Tuning a minibinder against a Streptomyces phosphopantetheine-binding protein

The surface covered by the binder was a mostly helical patch of a Streptomyces phosphopantetheine-binding protein, where hydrophobic side chains lay among polar and charged ones. All structures and effects on binding described here were computed by a prediction model, not measured in a laboratory.

Target sequence: MRNGGSLSRAQFERVFHRLLTAALAAQDVPEDGTTLADAGLDSFRTLALMMDMEEEFNFLWPATTMANATRSLSVTRLREEVWDLLERGES

Starting binder, 70 residues: SEEEREIREKRKRYLAQLRQQVTTPKTIRHAEKAAELFERFAAEEKDPRSKRQFEVKAEAFREALREARA

The predicted pose of the binder on its target:
């Protein structure tokens, strides 16, 4: 997903979960509602994951979202925030 | 002061974590971006306590980078 253009929700979810499981060194996607901290990510690895998402999906996180990433960000909330930003970035 | 001592101890612990993680070209690149990010957060933050916490994180990333490049 390095080029511009629309992607489907299914393609988005597949790429999102690939990045997430790589960051966790895990085989399974955590349950919805699990925080990144509870899934095993410390603050740096959480930021690294979010930065990987910026590169993969070609967007920039709002500063407040990045500032709060290390406290209790859930997998579900992260996934939805990325999707919302991608939809807003499509004119 | 006691608040300043607490900040120094948090920075020390955070740096110790980063030294173990900033070890490859990819994690060095992530640490560079993180330092810039926290510096930006600190510049934009109006609450003095939060601003200082972002500055402390940025400083820890810069120190870890210096050591990784040595």
């Amino acid at each position: 997903m390095r080029n511009g253009g629309s992607l489907s929700r299914a393609q988005f979810e597949r790429v999102f979960h690939r990045l997430l499981t790589a960051a966790l060194a895990a085989q399974d996607v955590p349950e919805d509602g699990t925080t990144l901290a509870d899934a095993g990510l410390d603050s740096f690895r959480t930021l690294a994951l979010m930065m990987d998402m910026e590169e993969e999906f070609n967007f920039l996180w709002p500063a407040t979202t990045m500032a709060n990433a290390t406290r209790s960000l859930s997998v579900t909330r992260l996934r939805e925030e990325v999707w919302d930003l991608l939809e807003r970035g499509e004119s | 002061s006691e608040e300043e001592r607490e900040i120094r101890e948090k920075r020390k612990r955070y740096l110790a974590q980063l030294r173990q993680q900033v070890t490859t070209p990819k994690t060095i690149r992530h640490a560079e971006k993180a330092a810039e990010l926290f510096e930006r957060f600190a510049a934009e933050e109006k609450d003095p306590r939060s601003k200082r916490q972002f500055e402390v994180k940025a400083e820890a990333f810069r120190e870890a980078l210096r050591e990784a490049r040595a």

The starting binder had no reliably modelled position on the target. Each design added mutations to the parent sequence, meaning the best binder so far, and was compared with it.

1. For H30E/F41Y/E55Q, predicted binding to the target was lower. The mutations added an acid and a hydroxyl to the binder's second helix and removed a charge from its third. Neither design docked convincingly, so no contact explained the drop, and the parent was kept.

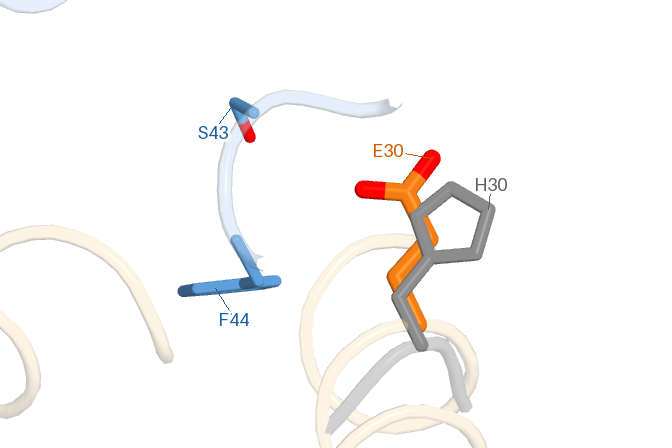
H30E near target Ser43 and Phe44, with the old binder laid onto the new pose, the old side chain gray, the new one orange and target residues blue. These views use one predicted model apiece and draw its polar contacts as dashes; only those that persist from model to model count as bonds in the text.

2. The K26R variant's modelled grip on the target was looser than before. Arginine preserved the positive charge in the second helix but spread it over a broader group. Without a settled pose, the cause was unclear, and Lys26 stayed.

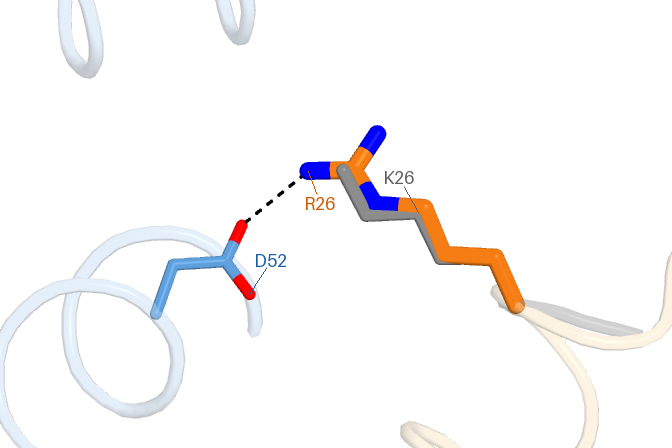
K26R beside target Asp52.

3. F54V was predicted to leave binding about unchanged. The small, branched valine replaced an aromatic ring in the third helix and made no persistent contact with the target. The parent kept Phe54.

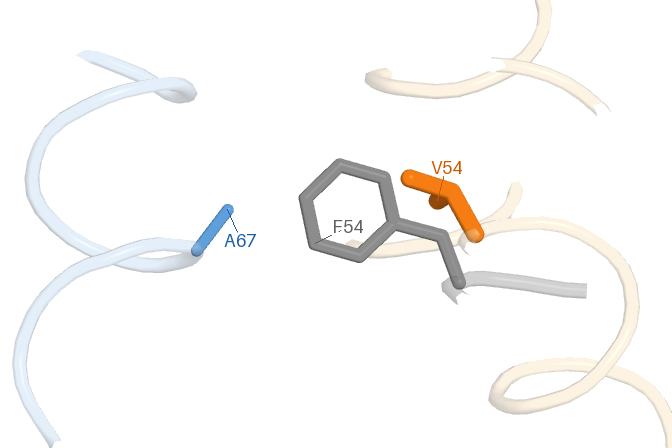
F54V beside target Ala67.

4. For Q17N, computed binding was roughly steady. This shortened an amide side chain in the first helix by one carbon, and the binder's placement remained uncertain. The mutation was not carried forward.

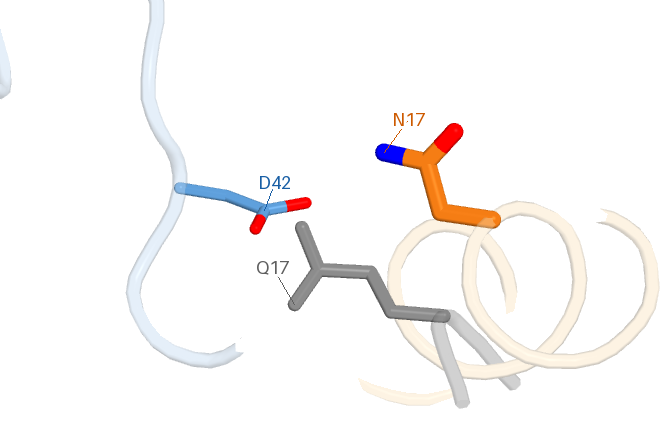
Q17N beside target Asp42.

5. The K26E variant was expected to hold the target more loosely than its parent. It reversed the charge at position 26, but charge alone could not explain both failures there, since arginine had also lost ground. No trustworthy pose emerged, and lysine was retained.

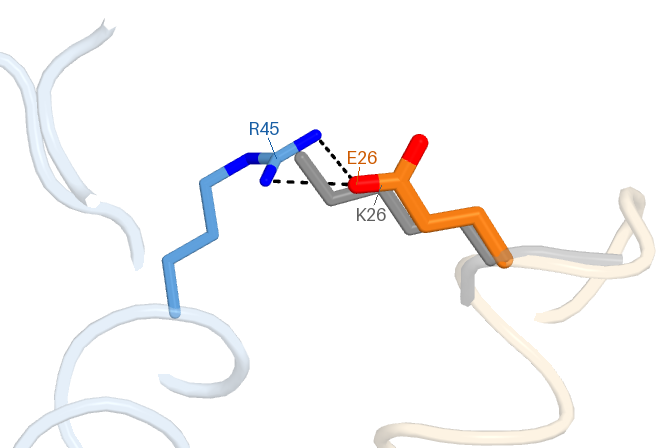
K26E near target Arg45, with the old binder laid onto the new pose.

6. Q17V was predicted to weaken binding. Valine removed the amide and suits helices less well than glutamine, a possible cost that the uncertain poses could not confirm. Gln17 remained.

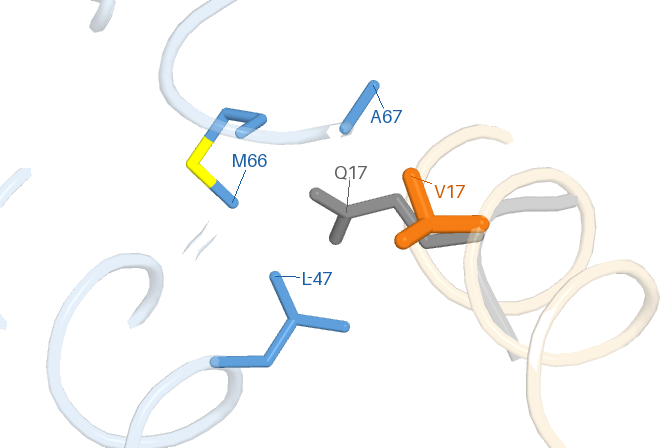
Q17V near target Leu47, Met66 and Ala67, with the old binder laid onto the new pose.

7. For A34M, modelled binding was lower. A long, flexible side chain replaced a methyl group in the second helix. Crowding was conceivable, but there were no dependable contacts to show it, and Ala34 stayed.

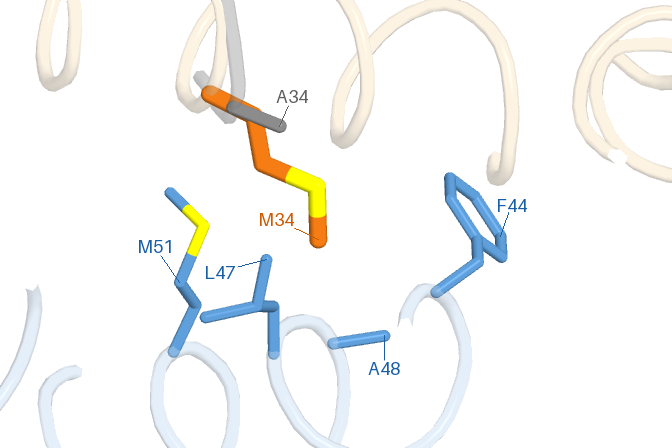
A34M with target Phe44, Leu47, Ala48 and Met51.

8. The F61L variant's predicted grip was far tighter than before. Where the parent had no clear placement, this binder settled onto the target, with Leu61 in its third helix resting against target Phe44. Leucine is hydrophobic but smaller than phenylalanine, so it may have left room for the target's ring while still helping to bury it. F61L became the parent sequence.

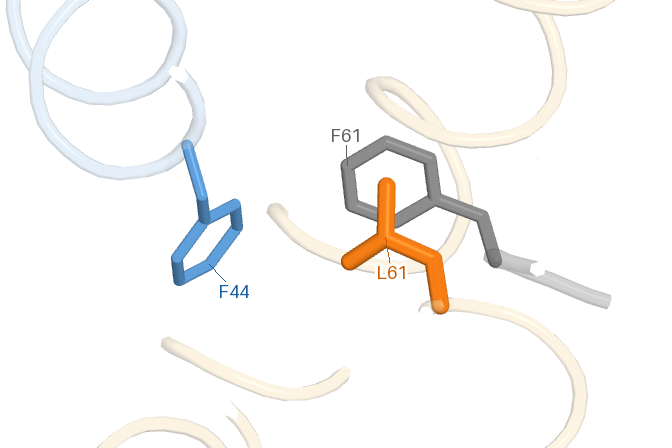
F61L beside target Phe44.

9. A31I was predicted to weaken binding greatly. In the parent, Ala31 of the second helix lay against target Phe44, whereas with isoleucine the model could no longer place the binder reliably. The branched side chain probably did not fit so close to the ring, and the mutation was dropped.

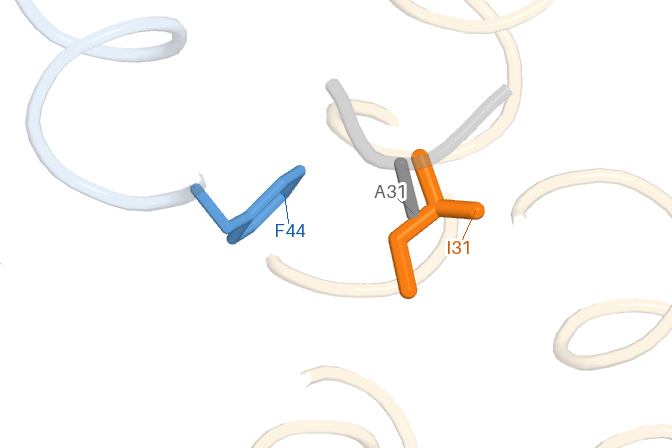
A31I beside target Phe44.

10. For A31R, expected binding was far lower. The alanine's contact with target Phe44 again gave way to an uncertain pose. That both a hydrophobic and a charged replacement failed suggested that size was the shared problem, and Ala31 was kept.

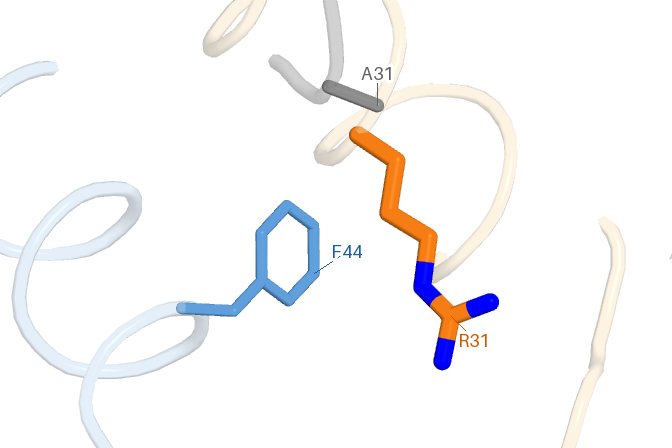
A31R beside target Phe44.

11. The Q17Y/Q21K/H30E variant's computed hold was much looser than before. In the parent, binder Gln17 only grazed target Asp42, while Gln21 hydrogen-bonded to it and lay against target Phe44 and Arg45. Binder His30 rested on target Phe44, Ala48 and Met51. Lys21 might have been repelled by target Arg45, and Glu30 by nearby target Asp52, but the pose became unreliable and no single mutation could be blamed. All three were discarded.

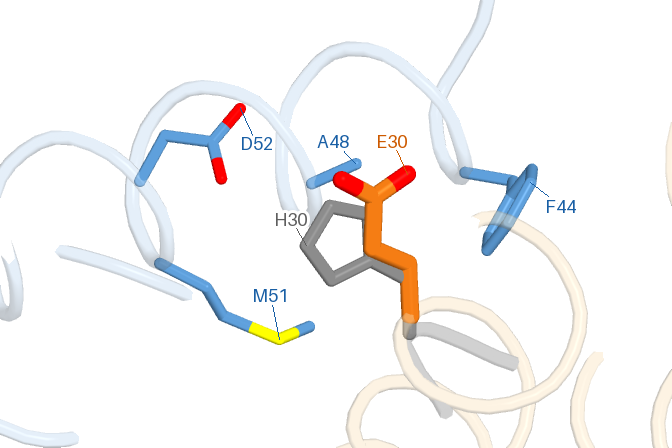
H30E with target Phe44, Ala48, Met51 and Asp52, the variant laid onto the earlier design's pose.

12. K26I/F38Y/F41L was predicted to weaken binding sharply. In the parent's second helix, Lys26 formed a salt bridge with target Asp52, Phe38 met target Ser43, Leu47 and Thr70, and Phe41 covered target Met66 and Ala67. The variant removed the charge, added a hydroxyl to one ring and replaced the other with a smaller group. Any of these could have unsettled the pose, and the parent stood.

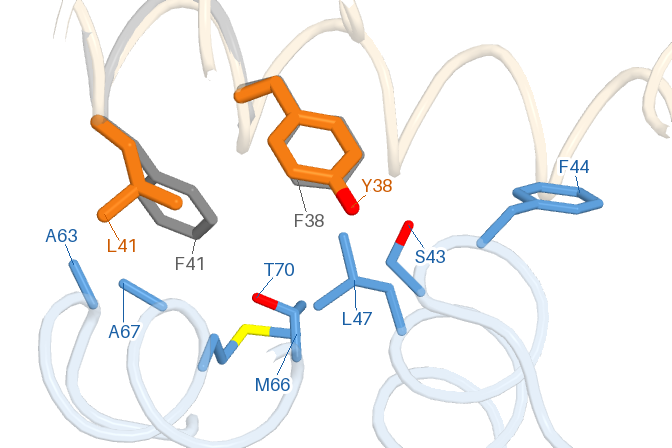
F41L and F38Y with target Ser43, Leu47, Met66, Ala67 and Thr70, the variant laid onto the earlier design's pose.

13. For K33R, predicted binding was higher. Lys33, in the second helix, had lain against target Met51. Arginine kept that contact and added a salt bridge to target Glu54. Its longer reach probably let the stem cover the methionine while the charged tip met the acid. K33R joined F61L in the parent sequence.

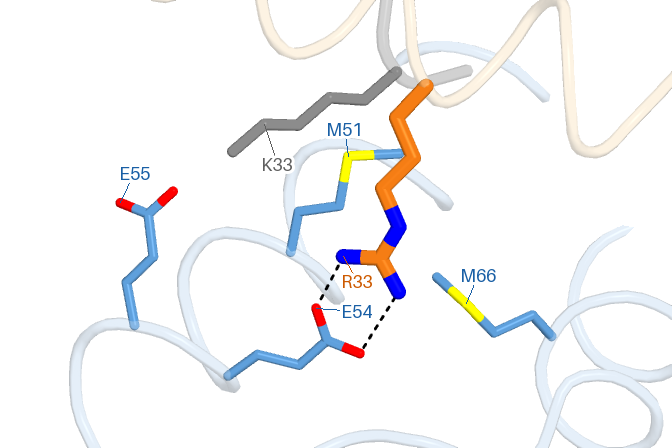
K33R with target Met51, Glu54, Glu55 and Met66.

14. The H30Q variant's modelled grip was about as tight as before. Like histidine, Gln30 touched target Phe44, Ala48 and Met51 and hydrogen-bonded to target Asp52. It gained a hydrogen bond to the backbone of target Ala48, while binder Tyr14 lost one to target Ser43. These changes may have offset each other, and the parent kept His30.

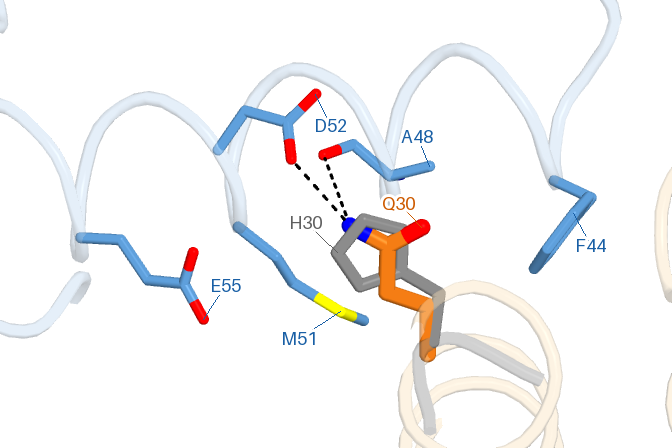
H30Q with target Phe44, Ala48, Met51 and Asp52.

15. Y14V/H30Y/F38S was predicted to weaken binding severely. Valine could not supply Tyr14's hydrogen bond to target Ser43, and serine offered little of Phe38's packing against target Ser43, Leu47 and Thr70. Tyrosine also put a larger ring where His30 had bonded to target Asp52. The binder no longer docked convincingly, though the three effects could not be separated, and none of the mutations was kept.

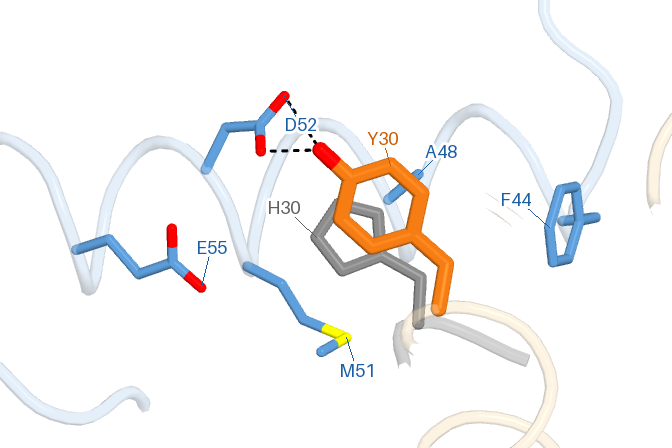
H30Y with target Phe44, Ala48, Met51 and Asp52.

16. For Y14F/Q21N/H30Q, computed binding was higher. In the first helix, Phe14 traded tyrosine's hydrogen bond to target Ser43 for packing against target Asp42 and Phe44. The shorter Asn21 lost the bond to target Asp42 but stayed against Phe44 and Arg45, and Gln30 preserved histidine's contacts. Since H30Q alone had changed little, the gain probably involved one or both first-helix mutations, perhaps through better burial of target Phe44. All three were carried forward.

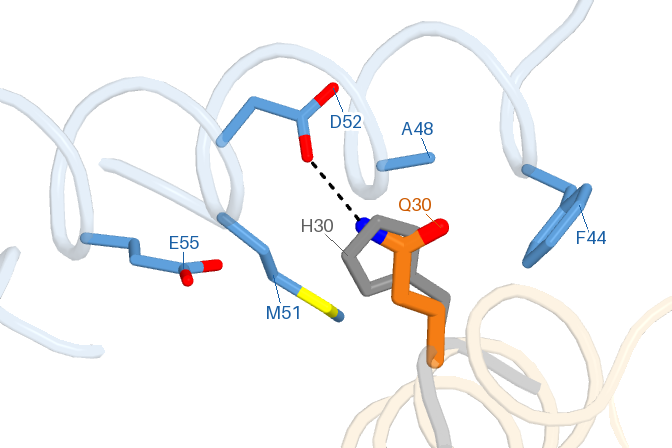
H30Q with target Phe44, Ala48, Met51, Asp52 and Glu55.

The best design therefore carried Y14F/Q21N/H30Q/K33R/F61L. It was predicted to bind far better than the starting binder, with a confidently modelled interface.

Final sequence: SEEEREIREKRKRFLAQLRQNVTTPKTIRQAERAAELFERFAAEEKDPRSKRQFEVKAEALREALREARA

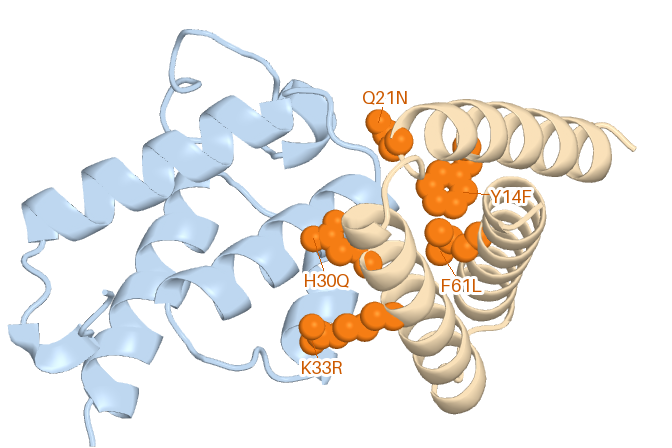
The whole final complex, with the target pale blue, the binder pale orange and the side chains that differ from the start as orange spheres.

Above all, the predictions favored a close-fitting pocket for target Phe44, built from binder Phe14, Leu18, Asn21, Val22, Gln30, Ala31, Ala34 and Leu61. Size appeared to matter as much as hydrophobicity: leucine did far better than phenylalanine at 61, and alanine did better than every larger residue tried at 31 and 34, although 34 was varied only before the pose settled.

Beside this pocket, binder Phe38 covered target Ser43, Leu47 and Thr70, while Leu37 and Phe41 met the patch around target Met66. The two phenylalanines were changed only alongside other mutations, so keeping them is the cautious choice.

Around the hydrophobic contacts, the predictions favored complementary polar groups: Lys26 and a hydrogen-bonding glutamine or histidine at 30 for target Asp52, and Arg33 for target Glu54. Binder Glu45 also paired with target Arg71, though it was never varied. The changes to avoid, on these predictions, were added bulk at 31 or 34, replacement of Lys26 even by arginine, and, less certainly, an acid at 30.